Student: The target is a Thermoactinomycetaceae protein of peptidase inhibitor family I36, possibly a single domain of it: MKKTWLYSMIGALLFTITFGLPTADASASKQDRLAVNLEASTSVGQYQIVDTDGKIYTYTDRQSYEAAEQHFKAKWAIAAKKVVGTLASDYATESYEHRGFGGWSYTTPVGYSTNFNNSKYNDEISSIKTARRSSGTKVCYHKNGGEPCKTFGPGLDISYVGNGWNDQISYVNVYR

The starting design is a 64-residue minibinder: DEEDREDLIELLVRAHAQAQQALMESGEPMIYRARLRDRRGRTYVVTVPASPTYSLADLLASVL

Predicted structure:
């Protein structure tokens, strides 16, 4: 018996969002991907945002984290529009089983989210490559954005997610 | 055209992700035939394997 899978894709959409922007940073290129090896043991129970230059911003309350996330997403959205996409990692965040991008990989496209709960992928992620043509990638312990969460900037090669996050990720959301 | 190539890459990424989602839910490797339509109305029919060893890079290489 043959199985035929038919997909219908509806045309592209561009969202124009009005925002006030501190334009401090230049657009990223393919050669600007930053390798990052994070150790998260001291930030358990805190919110973090990792910028494209590898700087880590820590927040102690959700409201401060969410406000900061909106500012970083706006900055990253501008830079993402200048990326010429020639690599798989430009259009999706790839989650990996082992440190250093080893083992199986799982693809979450820009603008989508993945719930890993109740699957063999759940609680197995150790490294991540974040999409360059995105406004960042949020990871969370629990499905549907269940906290704790942290946000990675676009174009980061996270060779280890850190001891507090290793084998804890059940949700990945890649912002357009 | 560079814009057309970028659109096709994004469509292939989405097709691969859907195949991986189906593999995650069913646990059974399959081979899918995806019908993709870009914003210019062009249609592509692409074979998309869903298996633990078939990567996004493999799909892109098979089409591009």
């Amino acid at each position: 018996m043959k199985k035929t899978w038919l997909y219908s894709m509806i045309g592209a959409l561009l969202f124009t969002i009005t925002f006030g922007l501190p334009t401090a940073d230049a657009s990223a290129s393919k050669q600007d991907r930053l390798a990052v090896n994070l150790e998260a043991s001291t930030s358990v129970g805190q919110y973090q945002i990792v910028d494209t230059d590898g700087k880590i911003y820590t927040y102690t309350d959700r409201q401060s984290y969410e406000a900061a996330e909106q500012h970083f997403k706006a900055k990253w959205a501008i830079a993402a529009k200048k990326v010429v996409g020639t690599l798989a990692s430009d259009y999706a965040t790839e989650s990996y089983e082992h440190r250093g991008f080893g083992g199986w990989s799982y693809t979450t496209p820009v603008g989508y989210s993945t719930n890993f709960n109740n699957s063999k992928y759940n609680d197995e992620i150790s490294s991540i490559k974040t999409a360059r043509r995105s406004s960042g990638t949020k990871v969370c312990y629990h499905k549907n954005g269940g906290e704790p969460c942290k946000t990675f900037g676009p174009g980061l090669d996270i060779s280890y997610v850190g001891n507090g996050w290793n084998d804890q990720i059940s949700y990945v959301n890649v912002y357009r | 055209d560079e814009e057309d190539r970028e659109d096709l890459i994004e469509l292939l990424v989405r097709a691969h992700a859907q195949a991986q989602q189906a593999l995650m839910e069913s646990g059974e490797p399959m081979i899918y035939r995806a019908r993709l339509r870009d914003r210019r109305g062009r249609t592509y029919v692409v074979t998309v394997p869903a298996s633990p060893t078939y990567s996004l890079a493999d799909l892109l290489a098979s089409v591009l």

How does it sit on the target?

Tutor: Every structure and binding effect here is computed rather than measured. The binder's first helix makes most of the contacts. Its I9, E10 and V13 gather around target Y91, while V13 and A17 meet target P109. Binder Q20 hydrogen-bonds to the backbone of target S105 and T107, binder Q21 hydrogen-bonds to target Y106, and binder M24 nestles against target Y106, S119 and Y121. Binder E6 forms a salt bridge with target R133, and binder R14 lies near the similarly charged target R176. From the second helix, L56 and L60 rest on target A88.

Student: What does L to E at position 56 do?

Tutor: The modelled interaction gets weaker. Leucine covers the methyl group of target A88, whereas the glutamate mutant cannot be placed reliably. A charge probably suits this nonpolar contact poorly. The starting design remains the reference, the best so far, on which each mutation is made.

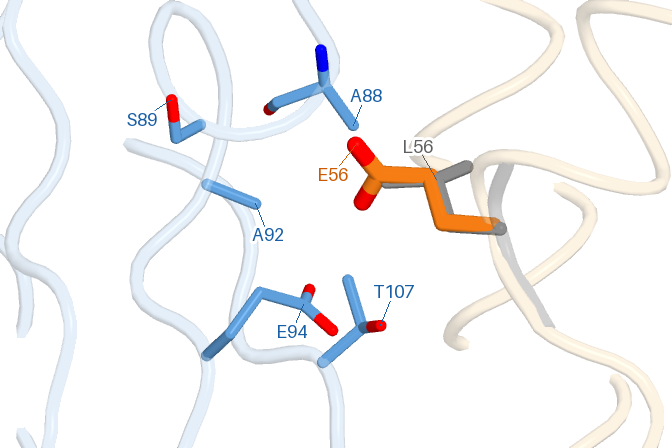
L to E at position 56 is shown near target A88 and E94, with the old side chain gray, the new one orange and target residues blue. These views use one predicted model apiece and draw its polar contacts as dashes; the description keeps to bonds found in a majority of the models.

Student: And R to F at position 35?

Tutor: It comes out far ahead in the prediction and becomes the reference. The arginine, on the binder's first strand, has no stable partner. Phenylalanine only grazes target L13, and the binder shifts. An uncharged ring may suit that greasy neighbour better, though so light a contact hardly explains so large a gain.

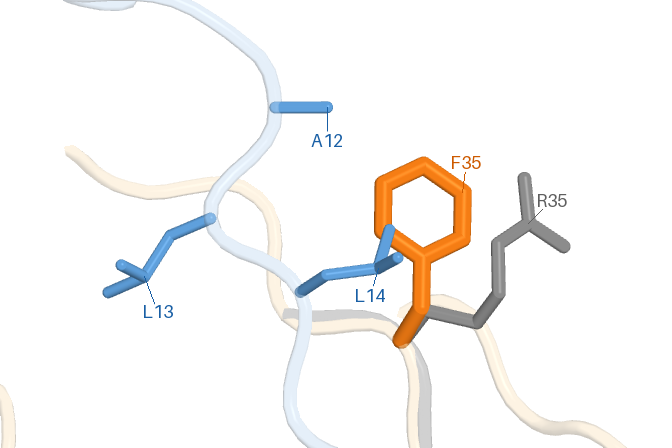
R to F at position 35 is shown with target A12, L13 and L14.

Student: What about R to W at position 33, on the same strand?

Tutor: The modelled interaction gets much weaker. Arginine lies against target M9, but with tryptophan no dependable binding arrangement emerges. The rigid rings may not fit where a flexible chain does.

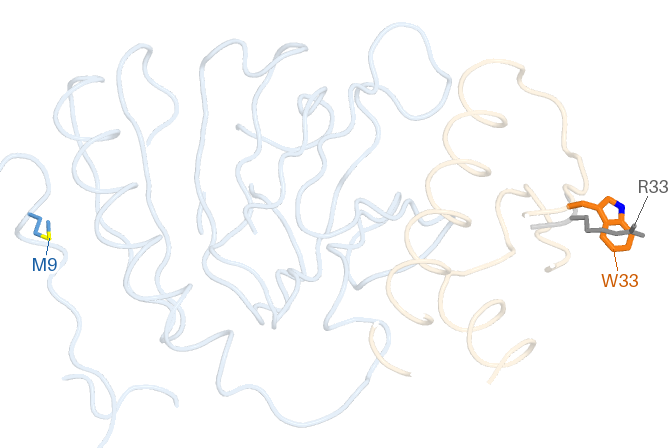
R to W at position 33 is shown beside target M9.

Student: How does M to F at position 24 fare?

Tutor: It falls far behind in the prediction. In the reference, this first-helix methionine fits among target Y106, F116, S119 and Y121, while the mutant's placement is uncertain. Aromatic surroundings need not welcome another ring, and methionine's ability to bend probably matters here.

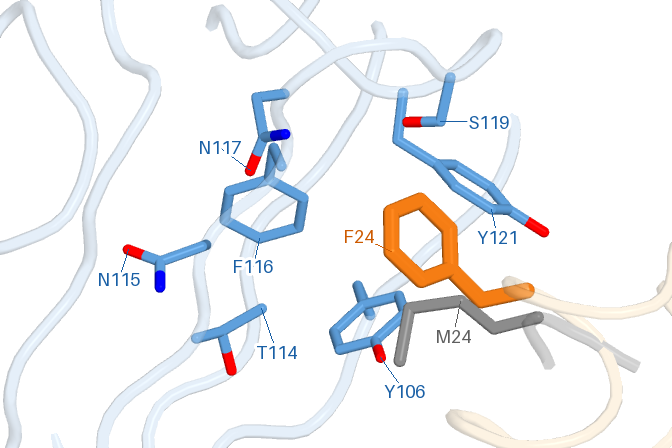
M to F at position 24 is shown among target Y106, F116, S119 and Y121.

Student: What happens with R to Y at position 37?

Tutor: This mutant's modelled interaction is much weaker. The strand arginine has no lasting contact with the target, yet tyrosine leaves the binder without a convincing placement. The contacts don't explain why.

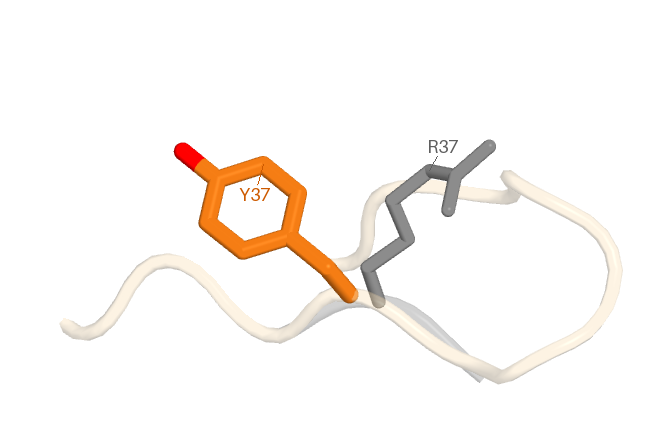
R to Y at position 37 is shown with no target residue close enough to draw.

Student: And L to Q at position 56?

Tutor: It comes out far behind in the prediction. Leucine's contact with target A88 gives way to an uncertain arrangement. Since neutral glutamine loses as well as glutamate, the likely problem is giving up a hydrophobic side chain, rather than charge alone.

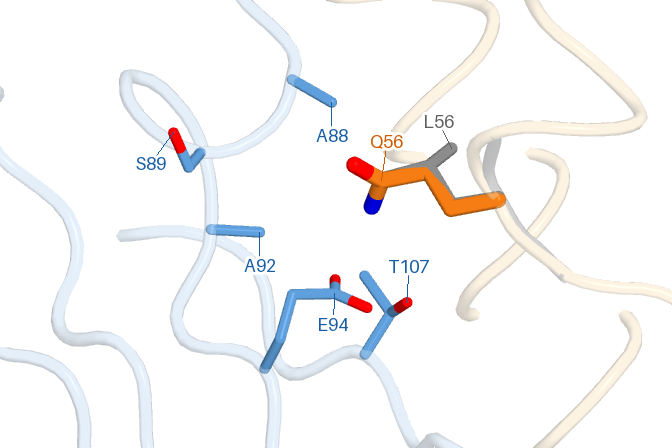
L to Q at position 56 is shown near target A88 and E94.

Student: What does E to L at position 10 do?

Tutor: It makes the modelled interaction much weaker. Leucine leans on target Y91 as glutamate does, but the binder adopts a different orientation. Keeping one local contact does not guarantee keeping the wider interface.

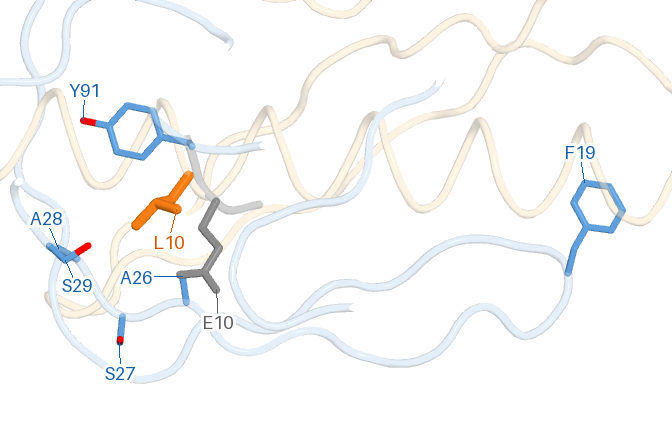
E to L at position 10 is shown with target F19, Y91 and A26 through S29.

Student: And E to F at position 10?

Tutor: That comes out behind in the prediction. The ring also meets target Y91, and the binder shifts, so its R14 leaves target R176 and hydrogen-bonds to target Y112. These changes look helpful, leaving the loss unexplained.

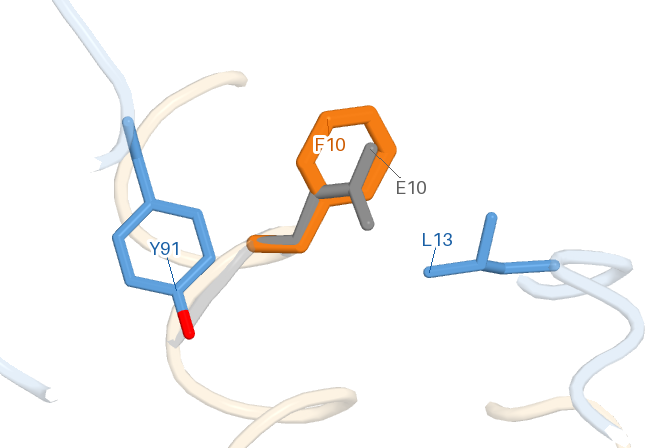
E to F at position 10 is shown with target L13 and Y91.

Student: How about I to F at position 9?

Tutor: The prediction puts it far behind. Isoleucine sits against the ring of target Y91, whereas the mutant has no trustworthy placement. Phenylalanine may be too bulky for this part of the helix face.

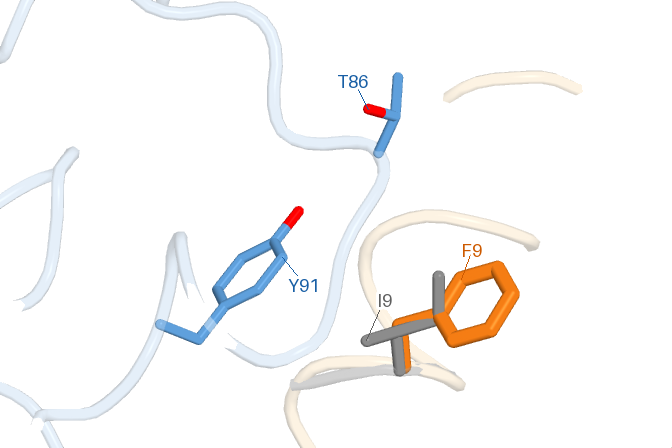
I to F at position 9 is shown beside target T86 and Y91.

Student: What follows from E to K at position 6?

Tutor: A much weaker modelled interaction. In this reference, glutamate only brushes target V84, G85, Y91 and R133, and with lysine the binder's position becomes unclear. Reversing the charge plausibly introduces repulsion from target R133.

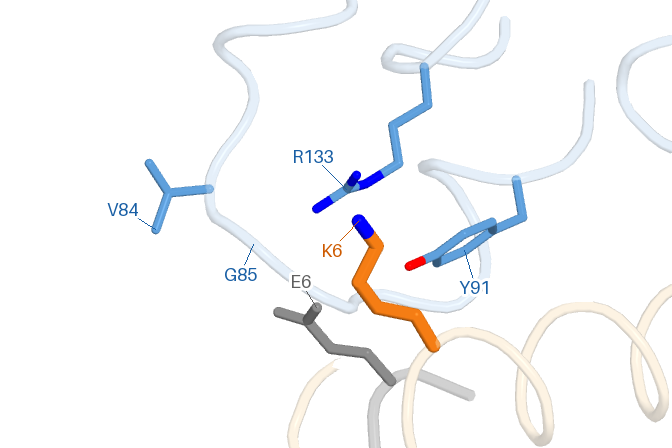
E to K at position 6 is shown with target V84, G85, Y91 and R133.

Student: And R to I at position 14?

Tutor: The modelled interaction gets stronger, and this mutant, which keeps F35, becomes the reference. Arginine holds a positive charge near target R176, while isoleucine tucks against target I17, F19, P109 and Y112. The binder shifts, and its E6 gains a backbone hydrogen bond with target Y91. Trading repulsion for hydrophobic packing probably explains the gain.

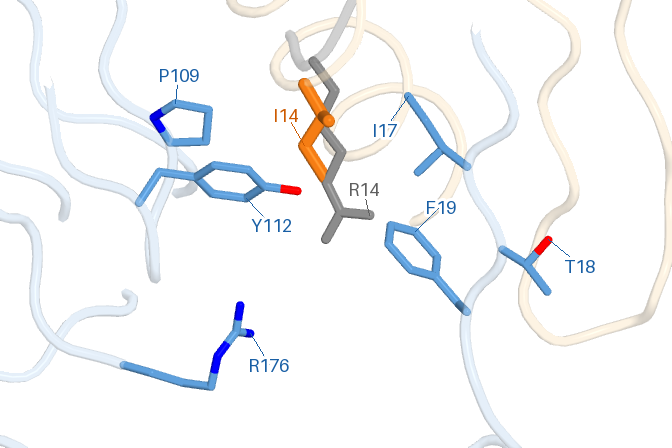
R to I at position 14 is shown among target I17, F19, P109, Y112 and R176.

Student: What about Q to K at position 18?

Tutor: It lands far behind in the prediction. This first-helix glutamine rests against target F15, but lysine finds no regular partner. The binder moves, and its E6 loses the backbone bond with target Y91. A charge may be unwelcome beside that nonpolar phenylalanine.

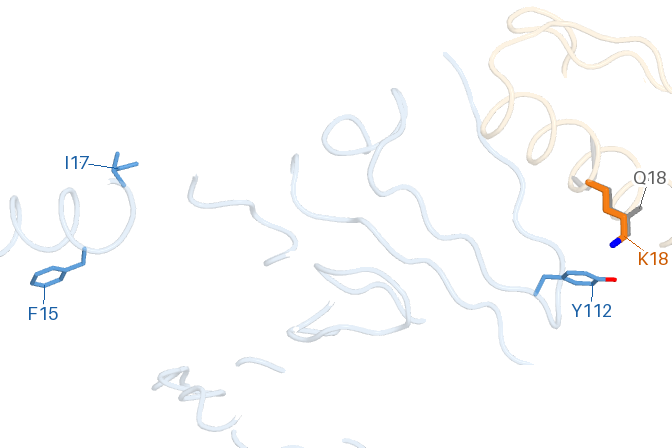
Q to K at position 18 is shown with target F15, I17 and Y112.

Student: How does R to G at position 37 compare?

Tutor: Its modelled interaction is weaker. In the current reference, binder R37 makes a backbone-to-backbone hydrogen bond with target I17 and lies against target T18. Glycine merely skims target F15, and the backbone bond between binder E6 and target Y91 disappears. Glycine's flexibility may loosen the strand.

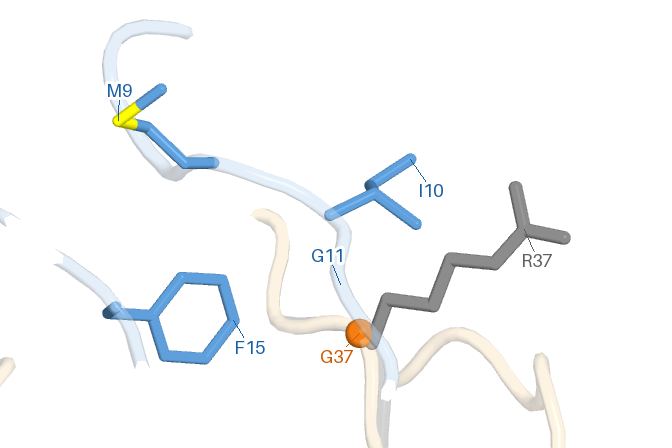
R to G at position 37 is shown with target M9, I10, G11 and F15.

Student: And L to F at position 59?

Tutor: It comes out ahead in the prediction, so F59 joins F35 and I14 in the reference. Neither side chain at this second-helix position consistently touches the target. The binder shifts, bringing its L56 against target E94, while its E6 loses the backbone bond with target Y91. The benefit may be indirect, perhaps through how the helix sits.

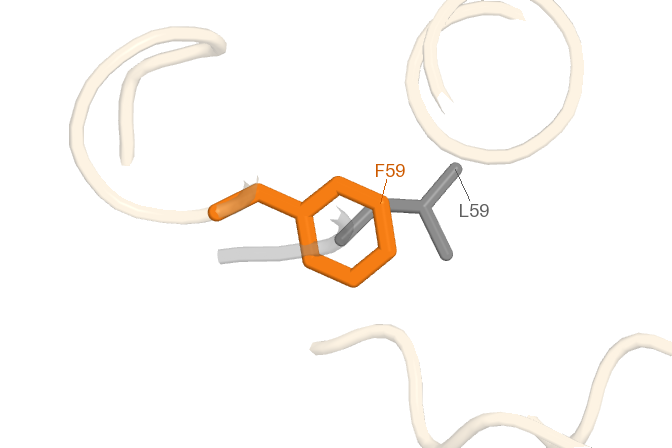
L to F at position 59 is shown with no target residue within drawing range.

Student: What does E to R at position 25 do?

Tutor: The modelled interaction becomes much weaker. Neither residue holds a target contact from this first-helix position, although the binder shifts. Charge reversal might disturb the binder itself, but the contacts offer no explanation.

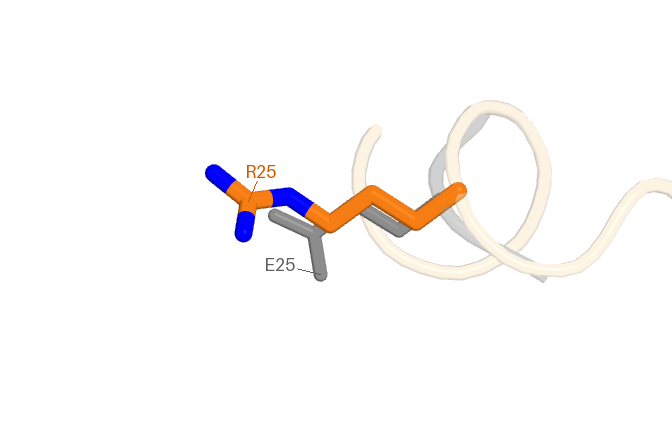
E to R at position 25 is shown with no target residue near enough to include.

Student: How about P to E at position 52?

Tutor: It comes out about level in the prediction, so the reference stays. This loop proline lies against target K120. Glutamate keeps that contact and adds a salt bridge as the binder shifts. The attraction may be offset by the cost of shedding water or losing proline's rigidity.

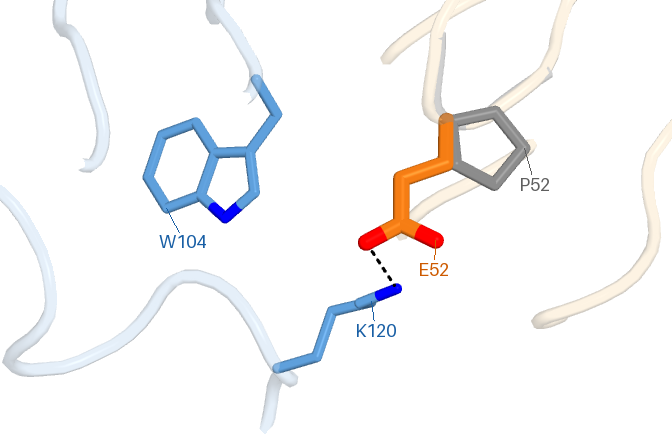
P to E at position 52 is shown with target W104 and K120.

Student: And P to S at position 29?

Tutor: The modelled interaction is essentially unchanged, and proline stays. The binder shifts, but neither loop residue engages the target steadily, which may explain the tolerance.

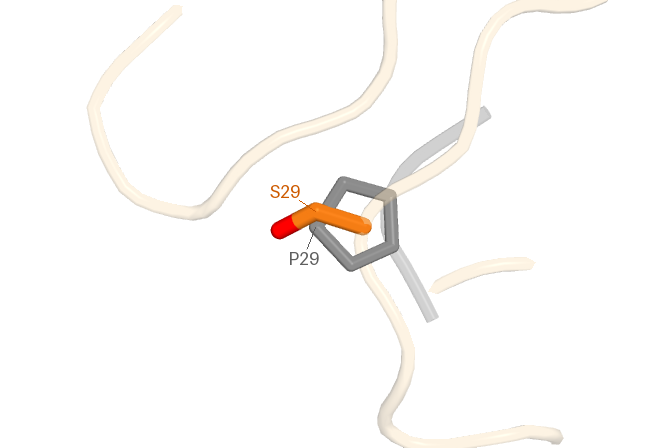
P to S at position 29 is shown with no target residue close enough to appear.

Student: What about E to M at position 10?

Tutor: It roughly ties with the reference in the prediction and is not kept. Methionine retains the contact with target Y91 and reaches target F19 and V110, but the binder shifts and its I9 leaves target T86. The gains and losses may cancel.

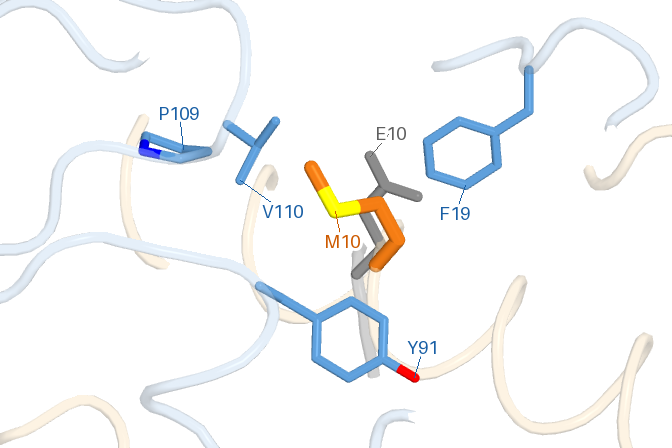
E to M at position 10 is shown among target F19, Y91, P109 and V110.

Student: Which design is best overall?

Tutor: The one combining R to F at position 35, R to I at position 14 and L to F at position 59. It comes out far ahead of the start in the prediction, with a confidently modelled interface.

Its sequence is: DEEDREDLIELLVIAHAQAQQALMESGEPMIYRAFLRDRRGRTYVVTVPASPTYSLADFLASVL

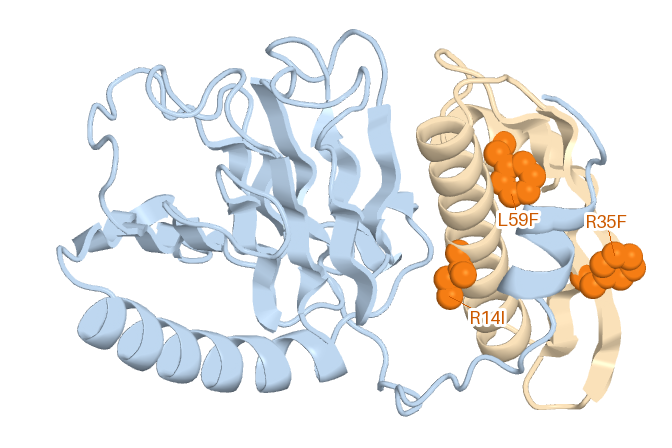
The final complex is shown with the target pale blue, the binder pale orange and the side chains that differ from the start as orange spheres.

Student: So what does this target want from a binder?

Tutor: The predictions favor a first helix with modestly sized nonpolar side chains: I9 and V13 against target Y91, I14 against target P109 and Y112, and A17 against target T107 and P109. Flexible M24 suits the pocket of target Y106, F116, S119 and Y121. Binder Q20 and Q21, neither varied here, supply hydrogen bonds along target S105 to T107, and acidic E6 pairs with target R133. At position 10, glutamate and methionine do about equally well, while leucine and phenylalanine trail glutamate in an earlier reference.

On the second helix, the predictions favor leucine over polar replacements at position 56, lying with L60 against target A88. They also favor phenylalanine at binder positions 35 and 59, although neither is a steady contact in the final interface.

They disfavor positive charge at binder positions 6, 14, 18 and 25, aromatic replacements at 9, 24 and 33, and tyrosine or glycine at 37. An extra salt bridge or added packing alone does not guarantee a stronger modelled interaction.